Nanobody variants against an SRPBCC family protein from Bacteroidota

Target sequence: MEITSGWKDAPGKINDVFNFASDLNNMGILMPEQVINWKADTDTCSFTIKGMTNLSLRLDEIRPNRLIRLVPNGKSPFEFDLVMHFREIGEEQTQIKVELNAELNPMLAMMAKRPLQNLVNIIAEKLSYQKF

Starting nanobody, numbered sequentially along the chain: QLQLQESGPGLVKPSETLSLTCTVSGGSINHMLVFWGWIRQPPGKGLEWIGHIYYDGDTYYNPSLENRVTISVDTSKNQFSLKLSSVTAADTAVYYCARTAVFGMRIDHRGQGTLVTVSS

All structures and effects on binding described here are computed predictions, not measurements.

Step 1. Q: Binder Tyr54 lies against target Arg114 and Pro115 and hydrogen-bonds to Asn118, while binder Asp56 forms a salt bridge with Arg114. If only improvements are worth keeping, does Tyr54Lys with Asp56Tyr qualify? A: It doesn't; predicted binding goes down, and the starting design remains the parent. Neither new residue can be placed reliably. Removing a negative charge and adding a positive one beside an arginine is plausibly unfavorable.

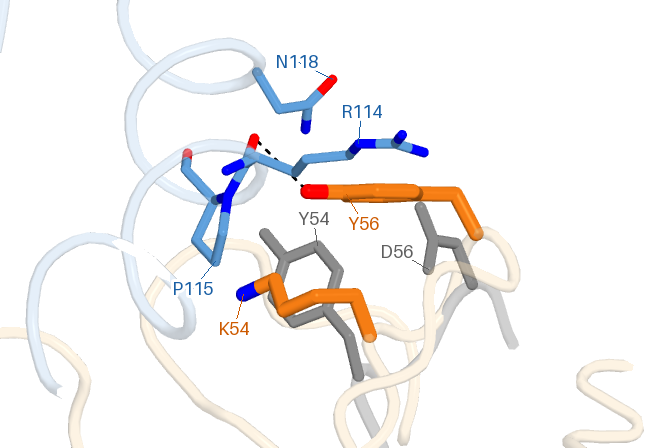
Tyr54Lys and Asp56Tyr, with old side chains gray, new ones orange, and target Arg114, Pro115 and Asn118 blue. Each close-up shows one of several predicted models, with close polar atoms joined by dashes; only those that persist from model to model count as bonds in the text.

Step 2. Q: Binder Met32 touches target Pro32, Asn118, Leu119 and Ile122, and binder Phe35 touches target Met111 and Pro115. Is Met32Ile with Phe35Thr an improvement over the parent? A: Yes, a predicted improvement, and it becomes the parent. Ile32 meets target Pro32 and Gln34, while Thr35 keeps the phenylalanine's partners. Binder Leu33 gains target Leu119, and framework Trp49 gains target Met107. Smaller side chains may let their neighbors settle closer, though neither change is tested alone.

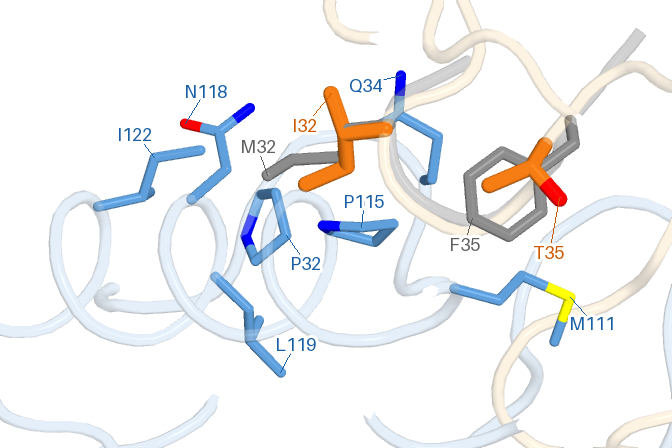
Met32Ile and Phe35Thr beside target Pro32, Gln34, Met111 and Pro115.

Step 3. Q: Binder His31 contacts target Gln34 and hydrogen-bonds to the Lys50 backbone; binder Asp58 forms a salt bridge with target Arg114. Does His31Tyr with Asp58Glu cost anything? A: No cost; predicted binding roughly holds, and the parent stays. Tyr31 keeps the hydrogen bond and adds packing against target Lys50 and Met52, while Glu58 touches Arg114 without the salt bridge. Gains and losses may cancel.

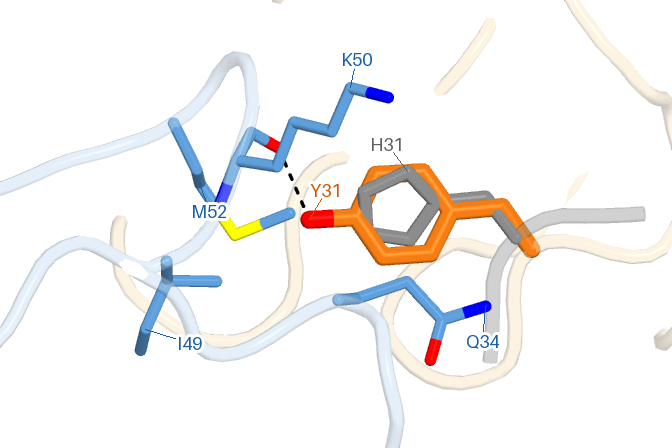
His31Tyr beside target Gln34, Ile49, Lys50 and Met52.

Step 4. Q: Binder Asn30 and Gly104 only graze target Gln34 and Pro77, respectively. Does the Asn30Ser, Gly104Ser variant bind more tightly than the parent? A: Yes, it is predicted to bind more tightly, and both changes carry forward. The serines make the same faint contacts, so the contacts do not explain the gain.

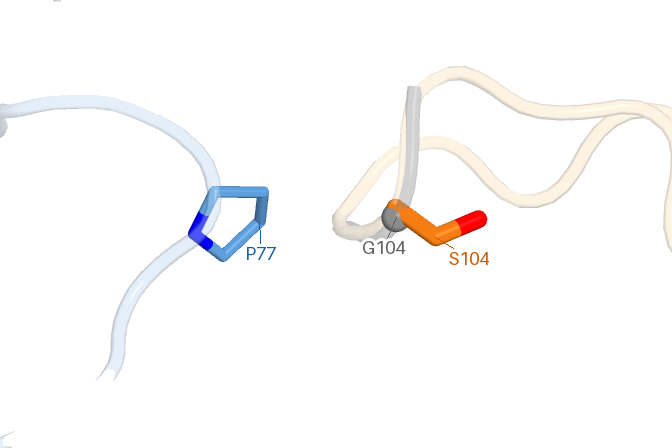
Gly104Ser beside target Pro77.

Step 5. Q: Binder Asp56 pairs with the charge of target Arg114, and binder Thr100 rests on target Met111. Does Asp56Thr with Thr100Ser leave binding unchanged? A: Yes, modelled binding is about the same, and the parent is kept. Neither new residue holds a lasting contact with the target. This suggests the salt bridge is dispensable here, perhaps because binder Asp58 remains near Arg114.

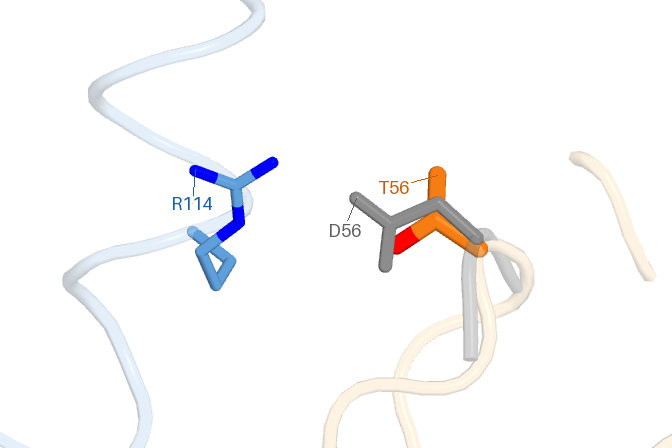
Asp56Thr beside target Arg114.

Step 6. Q: In the binder's CDR3, Ala101 touches target Met52, and Met105 reaches target Phe78, Leu104, Leu108 and Ala112. Could Ala101Gly with Met105Ala cost the binder some grip? A: No, the predicted grip tightens greatly, making this the new parent. Gly101 just brushes Met52, Ala105 skims target Pro77, Phe78 and Leu108, and binder Trp49 regains a contact with target Met107 lost in step 4. Less bulk may let the loop seat more comfortably, although each change's share is unknown.

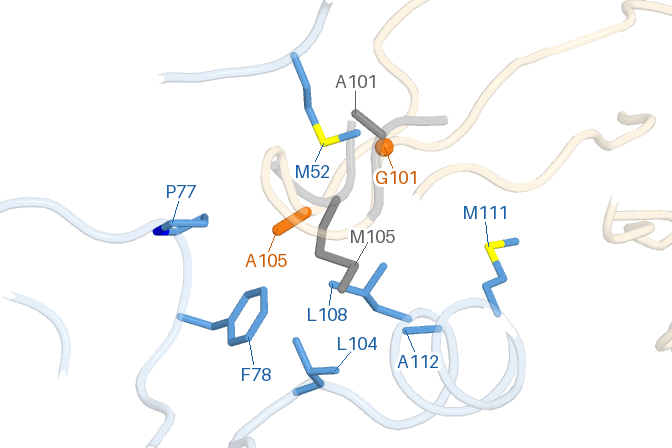
Ala101Gly and Met105Ala among target Met52, Pro77, Phe78, Leu104 and Leu108.

Step 7. Q: Binder Thr35 and Tyr54 both touch target Pro115, and Tyr54 also contacts target Arg114 and hydrogen-bonds to Asn118. Does Thr35Tyr with Tyr54Leu qualify as a gain worth keeping? A: It doesn't; computed binding falls sharply, and the parent stands. Tyr35 adds a hydrogen bond to the target's Met111 backbone, but Leu54 loses Asn118. Crowding at position 35, the missing hydroxyl at 54, or both could be responsible.

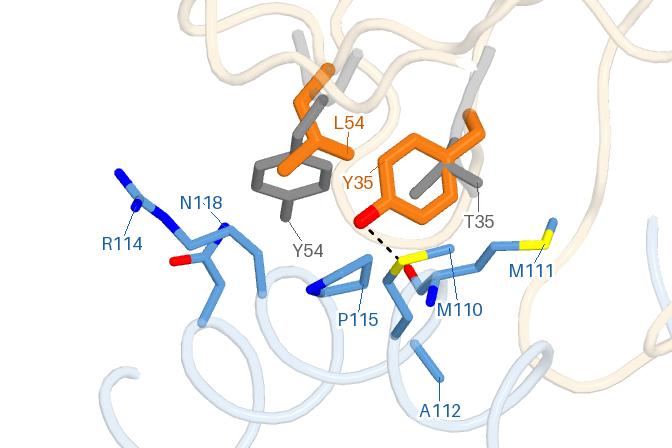
Thr35Tyr and Tyr54Leu beside target Met111, Arg114, Pro115 and Asn118.

Step 8. Q: In CDR1, Ile32 sits against target Pro32 and Gln34, and Thr35 against target Pro115. Is Ile32Phe with Thr35Tyr an improvement? A: No, it is predicted to be a large setback, and neither change is kept. Phe32 extends to target Val35 and Leu119, and Tyr35 again bonds to the Met111 backbone. However, binder Leu33 loses Leu119 and binder Trp49 loses target Met107, suggesting that the rings displace useful neighbors.

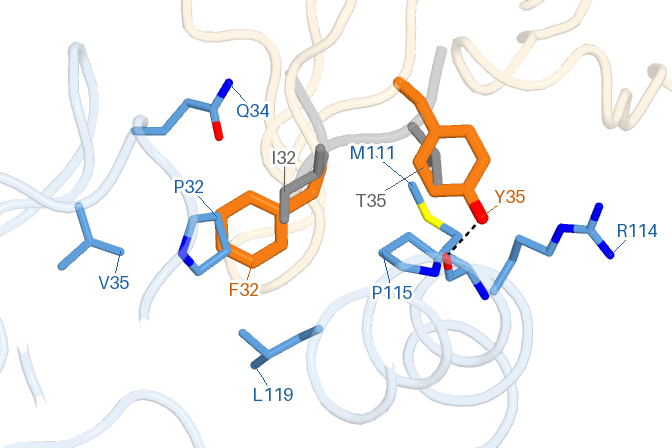
Ile32Phe and Thr35Tyr among target Pro32, Gln34, Val35, Met111 and Leu119.

Step 9. Q: Binder Tyr60 touches target Met110, and binder Val102 nestles against helical target residues Ala112, Pro115 and Leu116. Does Tyr60Ile with Val102Phe cost anything? A: Yes, much predicted binding is lost, so the parent stays. Ile60 retains Met110. Phe102 leaves Pro115 and reaches target Phe78, Leu104 and Leu108, while binder Phe103 loses Leu116. The added ring may disturb the fit of CDR3, though losing Tyr60 could also matter.

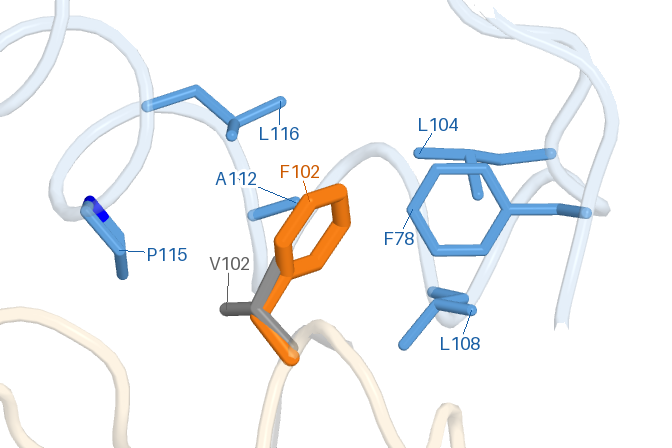
Val102Phe among target Phe78, Leu104, Leu108, Ala112, Pro115 and Leu116.

Step 10. Q: Binder Thr35 contacts target Pro115, whereas binder Ile107 has no consistent target partner. Does the Thr35Tyr, Ile107Val variant bind more tightly than the parent? A: No, far less tightly in the prediction, and it is set aside. Tyr35 touches target Met111 instead of Pro115, and Val107 also lacks a partner. Every variant carrying Tyr35 fares much worse, which points to excess bulk against this helix.

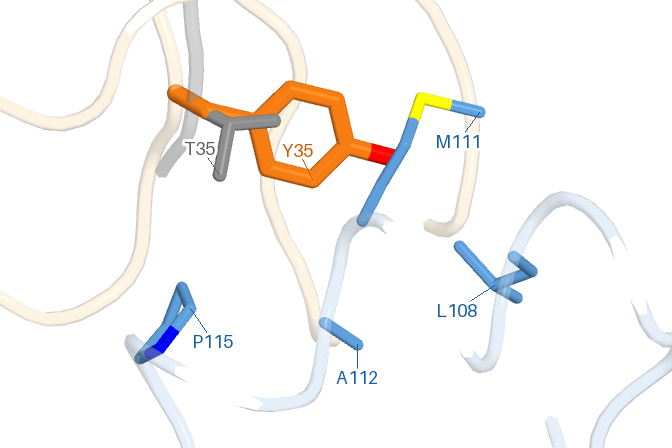
Thr35Tyr beside target Leu108, Met111, Ala112 and Pro115.

Step 11. Q: Binder Asp58 lies against target Arg114, and binder Arg99 hydrogen-bonds to the target's Gly51 backbone. Does Asp58Ser with Arg99Glu leave binding unchanged? A: No, computed binding goes down, and the parent is retained. Ser58 hydrogen-bonds to Arg114, but Glu99 hardly reaches Gly51. Glutamate cannot replace arginine as a hydrogen-bond donor, which may explain the loss, as may the charge removed at position 58.

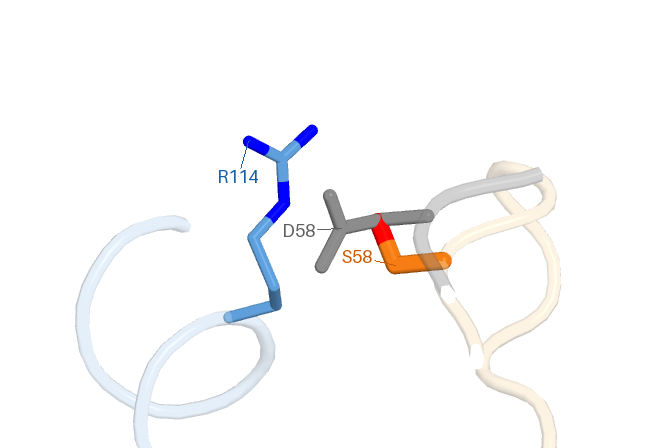
Asp58Ser beside target Arg114.

Step 12. Q: Binder Tyr54 and Arg99 hydrogen-bond to target Asn118 and the Gly51 backbone, respectively. Could Tyr54Trp with Arg99Leu cost the binder some grip? A: Yes, the modelled grip loosens greatly, and the parent stays. Trp54 still lies against target Arg114 and Pro115, and Leu99 meets target Met52, but both hydrogen bonds disappear. New ones from binder Ile32 and Thr35 apparently fail to compensate.

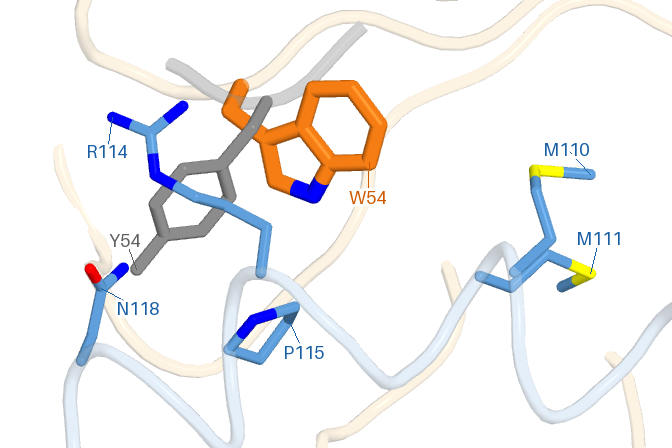
Tyr54Trp beside target Arg114, Pro115 and Asn118.

Step 13. Q: Binder His52 touches target Met111, and binder Phe103 sits among target Ile49, Leu55, Phe78, Phe80, Leu116 and Leu119. With room only for improvements, does His52Tyr with Phe103Trp qualify? A: It doesn't; predicted binding declines, and the parent stands. Tyr52 adds a hydrogen bond to the target's Met110 backbone, and Trp103 adds target Pro77 and Leu100. Despite these contacts, tryptophan may be too large for this hydrophobic pocket, though the pair leaves the cause open.

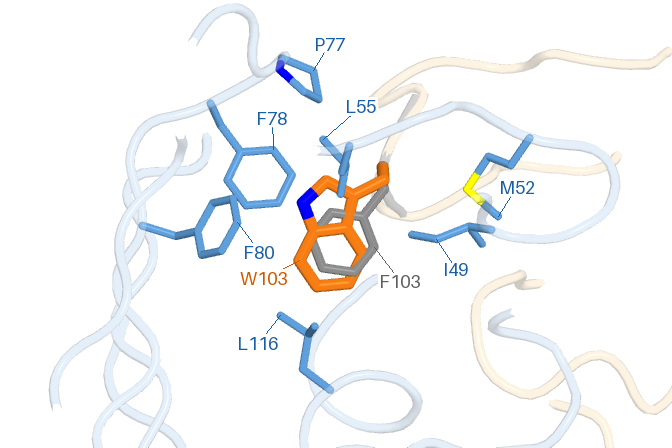
Phe103Trp among target Ile49, Leu55, Pro77, Phe78, Phe80 and Leu116.

Step 14. Q: Binder Ile32 contacts target Pro32 and Gln34, while binder Phe103 occupies that pocket. Is Ile32Ser with Phe103Tyr an improvement? A: No, predicted binding is far weaker, and both changes are dropped. The new residues have no dependable placement, so contacts offer no explanation. Burying a hydroxyl among nonpolar side chains could be costly, as could giving up the isoleucine's packing.

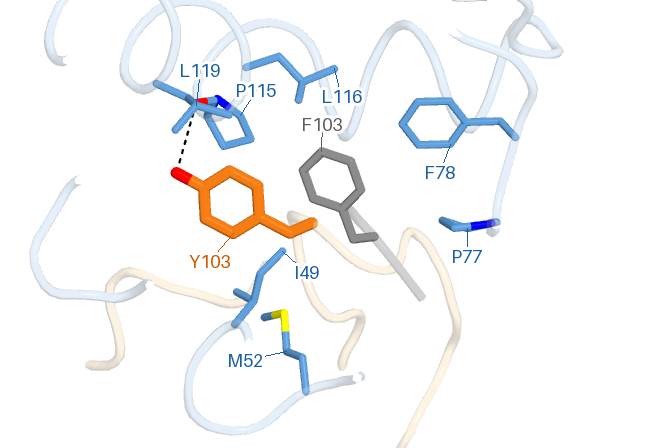
Phe103Tyr among target Ile49, Met52, Phe78, Leu116 and Leu119.

Step 15. Q: In CDR2, His52 rests on target Met111 and Asp58 on target Arg114. Does His52Tyr with Asp58Glu cost anything? A: No cost; computed binding stays about level, and the parent remains. Both new residues keep those partners. Tyr52 seems tolerated, making Trp103 the likelier cause of the decline in step 13.

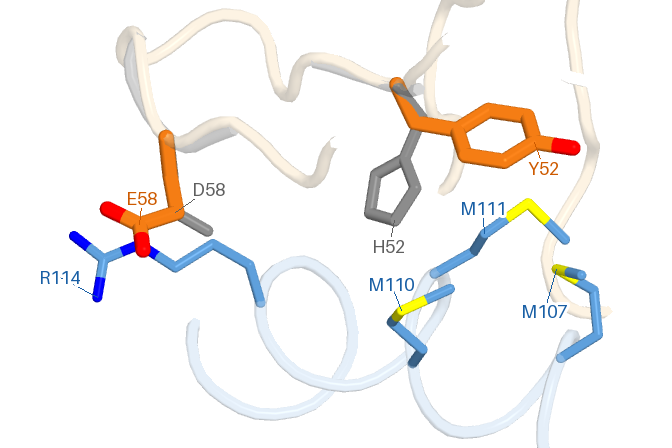
His52Tyr and Asp58Glu beside target Met107, Met110, Met111 and Arg114.

The best design overall comes from step 6 and is predicted to bind far better than the start, with a confidently modelled interface. It carries Asn30Ser, Met32Ile, Phe35Thr, Ala101Gly, Gly104Ser and Met105Ala.

Final sequence: QLQLQESGPGLVKPSETLSLTCTVSGGSISHILVTWGWIRQPPGKGLEWIGHIYYDGDTYYNPSLENRVTISVDTSKNQFSLKLSSVTAADTAVYYCARTGVFSARIDHRGQGTLVTVSS

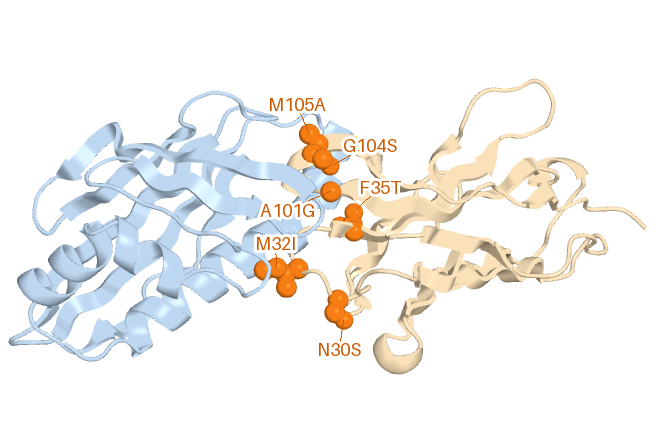
The whole final complex, with the target pale blue, the binder pale orange, and side chains that differ from the start as orange spheres.

Against this target, the predictions favor a hydrophobic CDR3 anchor with compact neighbors. Binder Phe103 fills the pocket formed by target Ile49, Leu55, Phe78, Phe80, Leu116 and Leu119, and binder Val102 fits the adjoining helix. Around them, the binder does best with Gly101, Ser104 and Ala105. In CDR1, aliphatic Ile32 and Leu33 supply packing, and a small Thr35 suits target Pro115.

The favored designs also keep hydrogen bonds from binder Tyr54 to target Asn118, and from binder His31 and Arg99 to the target backbone at Lys50 and Gly51. Acidic residues at binder positions 56 and 58 face target Arg114, although these positions, like 31 and 52, tolerate some substitution.

The predictions argue most consistently against tyrosine at binder position 35. They also disfavor variants that enlarge Val102, make Phe103 larger or more polar, or replace Tyr54 or Arg99, though these lessons all rest on paired changes. Added contacts often accompany weaker predicted binding here, so fit appears to matter more than reach.